# A helical minibinder against a clostridial heavy metal-associated domain protein

A phenylalanine on one helix of this target, a heavy metal-associated domain protein from Clostridia, meets both helices of a 66-residue minibinder. Aliphatic side chains lie around it, with two tyrosines and several acidic residues farther out. All structures and outcomes here are predicted by a model, and none comes from experiment.

Target sequence: MNIKNHIIKHFIKFKVVHSIPGRLRLKVSNASKIPQEAKEYDKYVVQGLKMLDGIKDVEFNYITGSVVITYDTKKTYEEKIVKWINKVIDIVLGDFKLIEENGQDNLEFVIDTLEQKLNEAIKTI

Starting binder, the first working design: LSKSKQALFYFYLPLLLLAFFLAAEFFENEYDTDDEFIKKIINFASEQFEKHFSIFMKVKKRLKKQ

In silico complex, binder last:
Amino acid sequence: MNIKNHIIKHFIKFKVVHSIPGRLRLKVSNASKIPQEAKEYDKYVVQGLKMLDGIKDVEFNYITGSVVITYDTKKTYEEKIVKWINKVIDIVLGDFKLIEENGQDNLEFVIDTLEQKLNEAIKTI
Amino acid sequence: LSKSKQALFYFYLPLLLLAFFLAAEFFENEYDTDDEFIKKIINFASEQFEKHFSIFMKVKKRLKKQ
Repeated sequence: MNIKNHIIKHFIKFKVVHSIPGRLRLKVSNASKIPQEAKEYDKYVVQGLKMLDGIKDVEFNYITGSVVITYDTKKTYEEKIVKWINKVIDIVLGDFKLIEENGQDNLEFVIDTLEQKLNEAIKTI
Repeated sequence: LSKSKQALFYFYLPLLLLAFFLAAEFFENEYDTDDEFIKKIINFASEQFEKHFSIFMKVKKRLKKQ
């Protein structure tokens, strides 16, 4: 299980390709393979990433695989944003069994658990 | 389910589905699919995608009715 998580995590990877104070550009691996249906959920990804105080806006370009993050330099900085995104990926992949076991019949418990983990992660990065 | 909680569901589930989809796609295209270890990875990723996609669609349908 944990070995398979490590392998699968490898395919949700990104790197910083440009950074100035207040603006961060990431390149997402395998972006050309992301199905068009994923675009429907962009606004929710933006909302989720904004749980970290200081993130102003997140824009996606599916053609280039770029993600541009604008942020308030008084509230956050590049390395914290990168740690946050990596932690989100860890939580998403680490909790797939929670959804499998509880997602149909106890959805609110799943969402509350996820929210708690995300809030805890924000405090520790 | 409140709107903020619905937003977290639509944040989390599509990312999880994407992870399983990309893993399966990568191993199907880049490796020898006759290798037993590779087969196990592909089967795991595909099974997890199917399970979670079913849950996602059922929950999405319920949320649309609310």

## Mutant 1: p.Tyr12Ile

With p.Tyr12Ile, in the binder's first helix, predicted binding is greatly reduced. The tyrosine lies against target Val92, Asp95, Ile99 and Leu114 and hydrogen-bonds to the backbone of the first two. Isoleucine cannot make those bonds, which this design may depend on, and no reliable complex emerges.

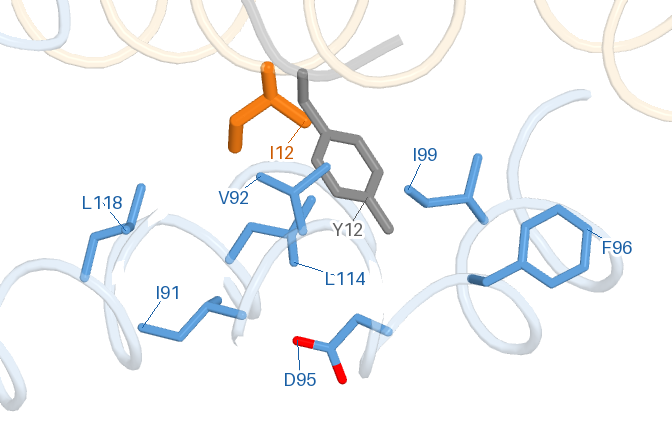
Binder p.Tyr12Ile, with the old side chain gray, the new one orange and target residues, including Val92, Asp95 and Leu114, blue. Each close-up shows one of several predicted models, with close polar atoms joined by dashes; a bond that most other predictions lack is treated as absent in the text.

## Mutant 2: p.Ser4Arg and p.Ala19Ile

Combining p.Ser4Arg and p.Ala19Ile sends computed binding sharply up. On the first helix, Arg4 forms a salt bridge with target Glu115, where serine has no lasting partner. Position 19 trades alanine's contact with target Ile12 for isoleucine's with Leu93. Charge pairing and added hydrophobic bulk could each contribute, and both edits enter the working design.

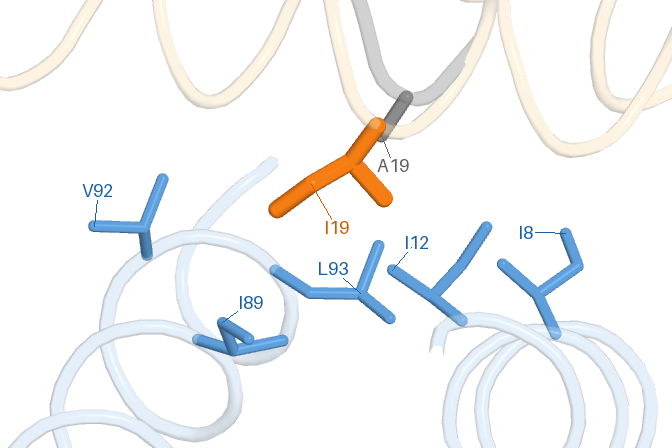
Binder p.Ala19Ile among target Ile12, Val92 and Leu93.

## Mutant 3: p.Leu16Val

The p.Leu16Val mutant is expected to be a much weaker binder. Leucine, midway along the first helix, spans target Val92, Leu93 and Phe96. Valine keeps only Val92, apparently too short to cover this hydrophobic patch.

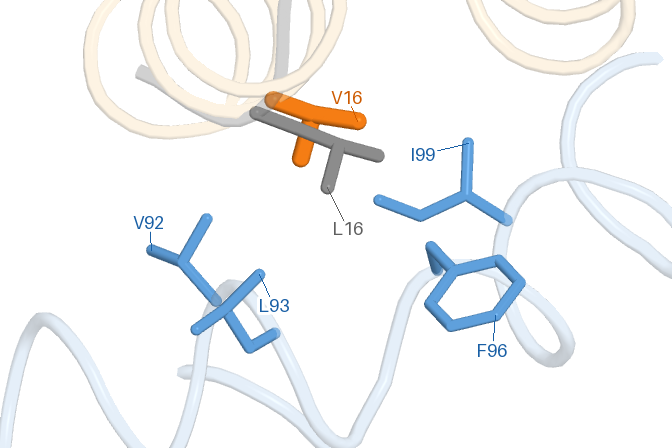
Binder p.Leu16Val facing target Val92, Leu93 and Phe96.

## Mutant 4: p.Tyr12Asp

Predicted binding is far weaker with p.Tyr12Asp. In the working design, the tyrosine now rests on target Leu114 and Leu118 and bonds to the Glu115 backbone. The mutant cannot be placed with confidence, plausibly because burying a carboxylate among leucines is costly.

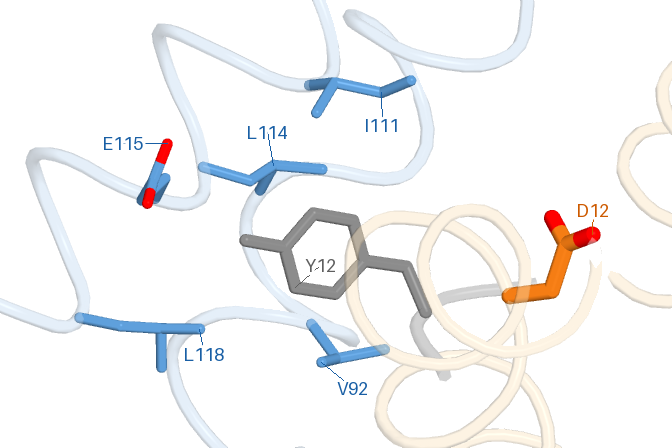
Binder p.Tyr12Asp, overlaid on the earlier pose, near target Leu114, Glu115 and Leu118.

## Mutant 5: p.Ile19Gly

The edit p.Ile19Gly is predicted to be very harmful. It removes the side chain touching target Leu93 and leaves no convincing binding mode. Glycine also destabilizes helices, so lost packing may be only part of the cause.

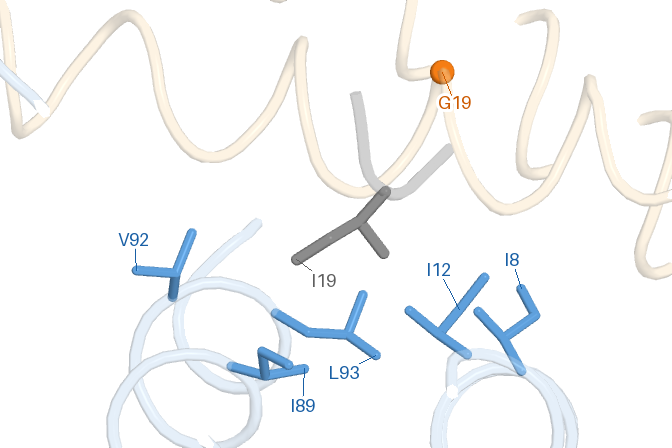
Binder p.Ile19Gly, overlaid on the earlier pose, near target Ile89, Val92 and Leu93.

## Mutant 6: p.Ala7Ile and p.Leu16Val

Together, p.Ala7Ile and p.Leu16Val drive computed binding steeply down. Binder Ile7 keeps alanine's contact with target Tyr44 and adds Gln47, but Val16 again misses target Leu93 and Phe96. The valine alone produces a large drop, so the isoleucine's own effect is unresolved.

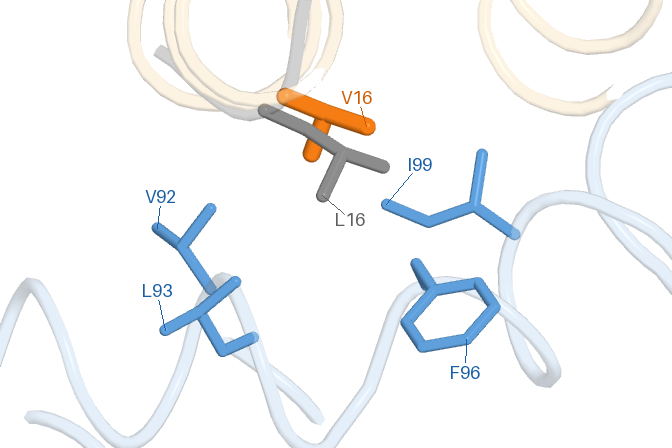
Binder p.Leu16Val beside target Val92, Leu93 and Phe96.

## Mutant 7: p.Tyr10Trp

With p.Tyr10Trp, predicted binding is reduced. Either ring on the first helix meets target Tyr41 and Tyr44, so the larger indole gains no partner. Some distant contacts disappear, including binder His52 with target Glu100, perhaps because the bulk shifts the binder.

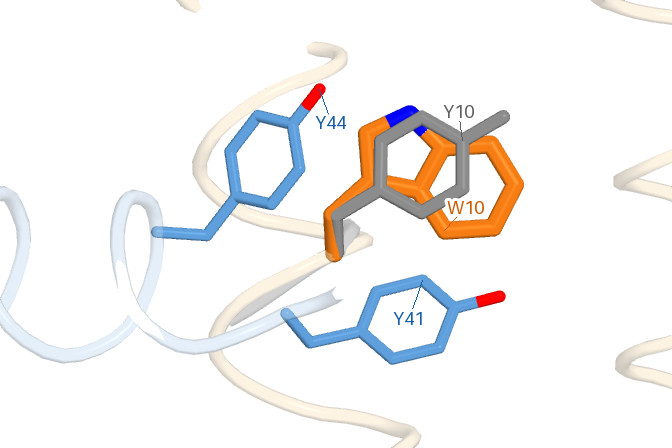
Binder p.Tyr10Trp against target Tyr41 and Tyr44.

## Mutant 8: p.Leu13Ala

Trimming the first helix with p.Leu13Ala makes predicted binding much weaker. Leucine reaches target Ile99, whereas alanine has no consistent partner. Even this modest-looking hydrophobic contact seems to matter.

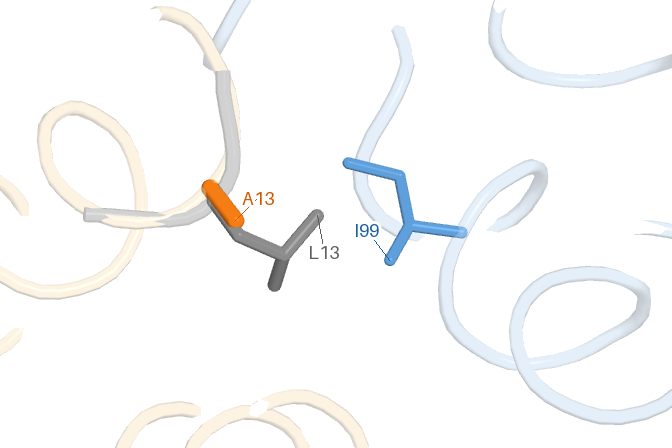
Binder p.Leu13Ala opposite target Ile99.

## Mutant 9: p.Tyr12Ile

Made on the design carrying Arg4 and Ile19, p.Tyr12Ile improves predicted binding. Isoleucine gives up target Leu118 and the Glu115 backbone bond, keeps Leu114 and picks up Val92, both suitable nonpolar partners. The contrast with mutant 1 suggests that the intervening edits make the tyrosine dispensable. Ile12 joins the working design.

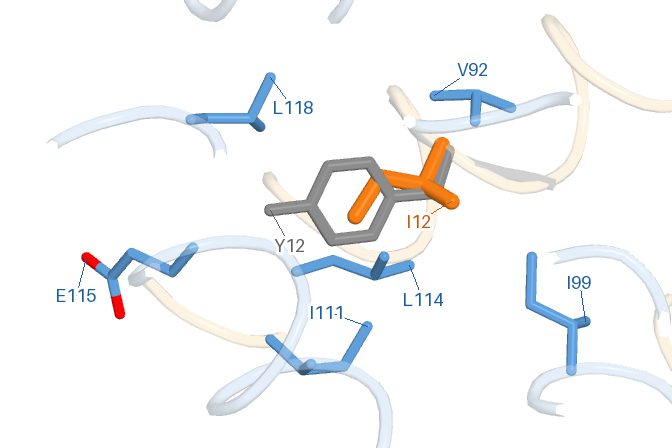
Binder p.Tyr12Ile near target Val92, Leu114 and Leu118.

## Mutant 10: p.Phe56Tyr

On the second helix, p.Phe56Tyr leaves predicted binding essentially unchanged. The ring stays on target Tyr41 and adds a hydrogen bond to it, while binder Lys60 loses its links to target Tyr41 and Glu40. These changes may cancel, and the working design keeps Phe56.

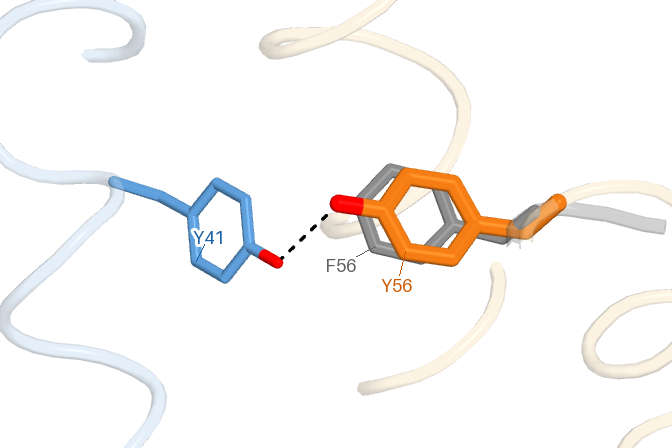
Binder p.Phe56Tyr next to target Tyr41.

## Mutant 11: p.Phe27Arg and p.Phe56Trp

A mutant with p.Phe27Arg and p.Phe56Trp is expected to be a far weaker binder. Arg27 loses phenylalanine's contacts with target Ile7 and Phe11. Trp56 still meets target Tyr41, but binder Lys60 no longer bonds there, and binder Leu13 leaves target Ile99. A charge beside a nonpolar patch, an oversized ring or both could be responsible.

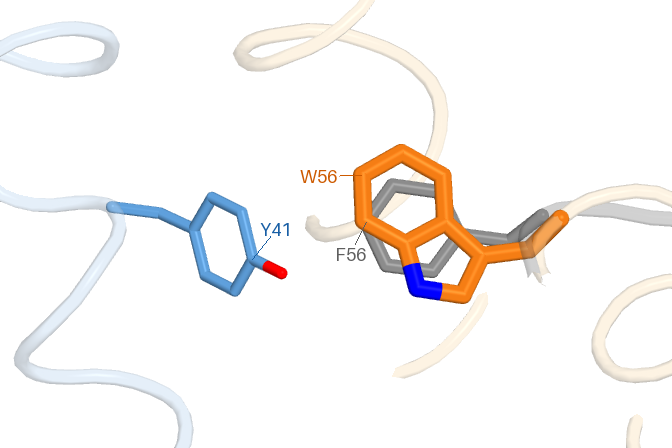
Binder p.Phe56Trp next to target Tyr41.

## Mutant 12: p.Phe27Met

Late in the first helix, p.Phe27Met is predicted to be harmless but brings no gain. Methionine holds target Phe11 and releases Ile7, suggesting that the binder needs no ring here. It is not carried forward.

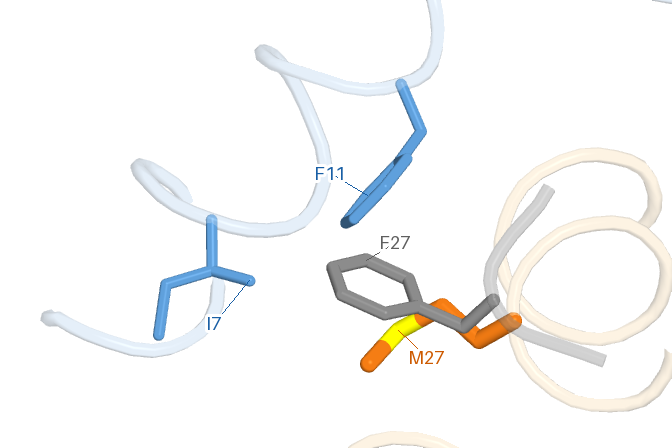
Binder p.Phe27Met by target Ile7 and Phe11.

## Mutant 13: p.Leu16Phe

Computed binding goes down heavily with p.Leu16Phe. The ring retains target Val92 and Phe96 but loses Leu93 and Ile99, and binder Phe20 comes off target Phe96. Taken with valine, this suggests that the site selects for leucine's shape as well as its hydrophobicity.

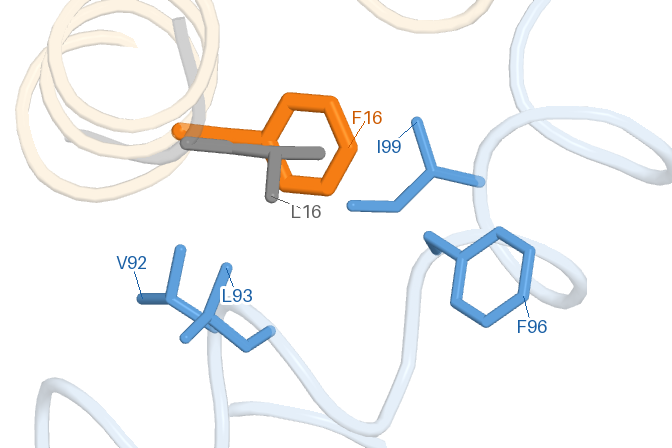
Binder p.Leu16Phe amid target Val92, Leu93, Phe96 and Ile99.

## Mutant 14: p.Phe27Ala

The edit p.Phe27Ala is predicted to be helpful. Alanine still touches target Phe11, though not Ile7. Binder Ile19 gains target Ile89 and Val92, while other contacts with Val92 and Leu93 are lost. A small residue may let the helix settle differently, but the contacts give no clear explanation. The working design takes Ala27.

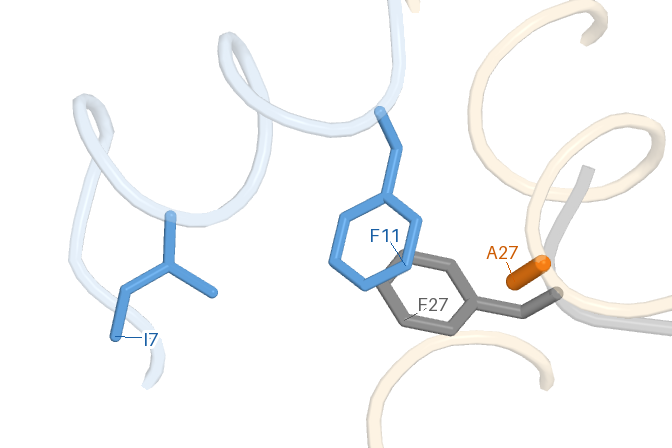
Binder p.Phe27Ala by target Ile7 and Phe11.

## Mutant 15: p.Glu50Lys

Predicted binding is about the same after the charge reversal p.Glu50Lys. Neither side chain at this second-helix position steadily engages the target, which probably explains the indifference. The binder keeps Glu50.

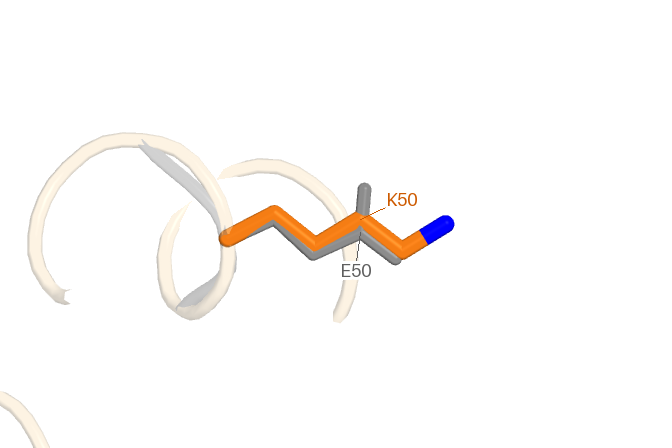
Binder p.Glu50Lys, with no target residue near enough to draw.

## Mutant 16: p.Gln48Arg

With p.Gln48Arg, computed binding holds level. Arginine preserves glutamine's contact with target Phe96 and forms a salt bridge to Glu100, but binder Lys51 loses its own bridge to that glutamate. One ion pair seems to replace another, and the edit is left out.

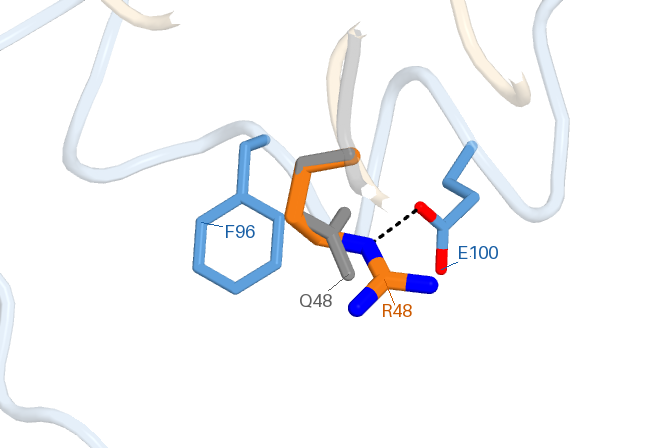
Binder p.Gln48Arg near target Phe96 and Glu100.

## Mutant 17: p.Glu25Gln and p.Arg62Met

The pair p.Glu25Gln and p.Arg62Met is predicted to be roughly neutral. Binder Gln25 lies against target Asn30 and Lys33 without glutamate's salt bridge to the lysine. Met62 only grazes target Gln104, whose backbone accepts a hydrogen bond from the arginine. These polar links appear to add little, and neither edit is kept.

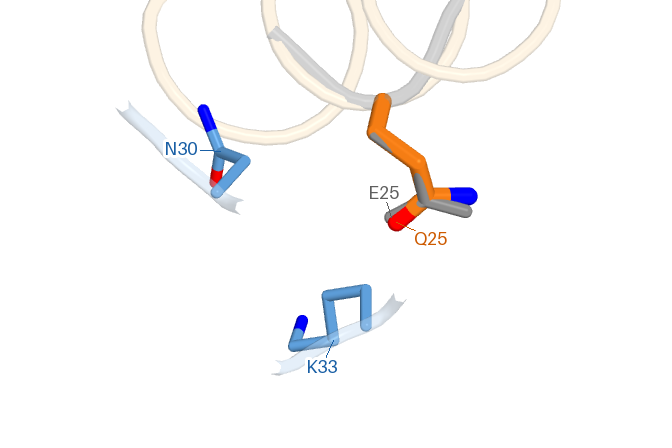
Binder p.Glu25Gln beside target Asn30 and Lys33.

## Mutant 18: p.Leu1Tyr and p.Phe44Trp

Predicted binding is greatly reduced by p.Leu1Tyr with p.Phe44Trp. At the binder's N-terminus, tyrosine keeps leucine's partners, target Leu107 and Glu108. On the second helix, Trp44 retains target Ile8 and Phe96 but swaps Ile3 for Lys4, while binder Ile19 loses target Ile89 and Val92. Added bulk may disturb the fit, though neither edit is tested alone.

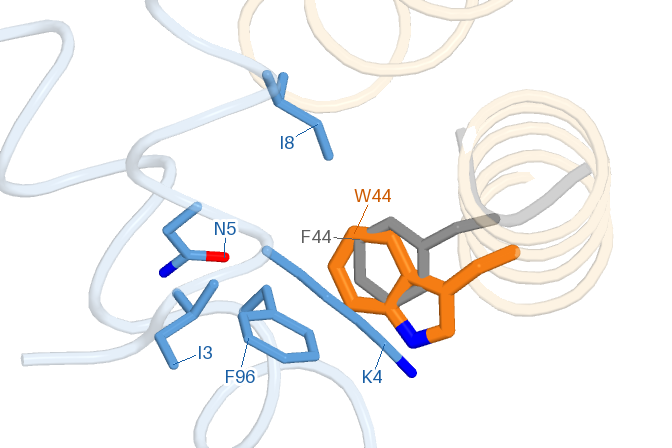
Binder p.Phe44Trp among target Ile3, Lys4, Ile8 and Phe96.

## The resulting design

The best design overall is mutant 14, carrying p.Ser4Arg, p.Tyr12Ile, p.Ala19Ile and p.Phe27Ala. It is expected to be a much stronger binder than the starting sequence.

Final sequence: LSKRKQALFYFILPLLLLIFFLAAEFAENEYDTDDEFIKKIINFASEQFEKHFSIFMKVKKRLKKQ

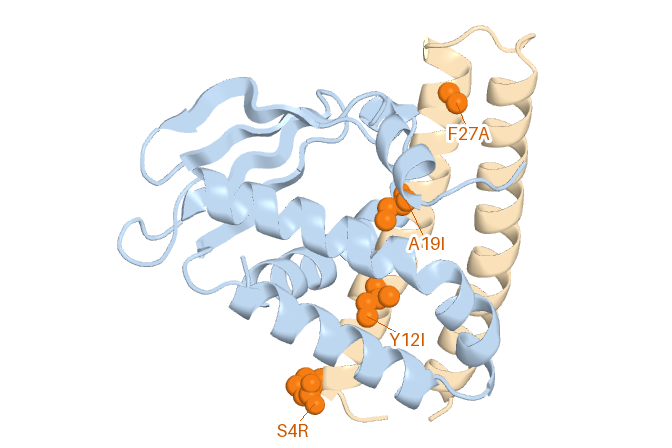
The whole final complex, with the target pale blue, the binder pale orange and side chains that differ from the start as orange spheres.

## What this target wants

The predictions favor a closely fitted aliphatic face on the binder's first helix: Leu13 on target Ile99, Leu16 against target Val92, Phe96 and Ile99, and Ile19 beside target Leu93. Binder Arg4, paired with target Glu115, belongs to the favored combination, although its separate worth is unknown. Once Arg4 and Ile19 are present, isoleucine is preferred to tyrosine at binder position 12, and alanine does best of the residues tried at 27.

Around that core, the models favor keeping binder Tyr10 on the target's two tyrosines and accept phenylalanine or tyrosine at 56. The edits tried at binder positions 25, 48, 50 and 62 make little predicted difference.

The predictions argue against shortening the binder's side chains at 13, 16 or 19, and against phenylalanine at 16, aspartate at 12 or tryptophan at 10. Tyrosine at 1, arginine at 27 and tryptophan at 44 or 56 also warrant caution, though each appears only alongside another edit.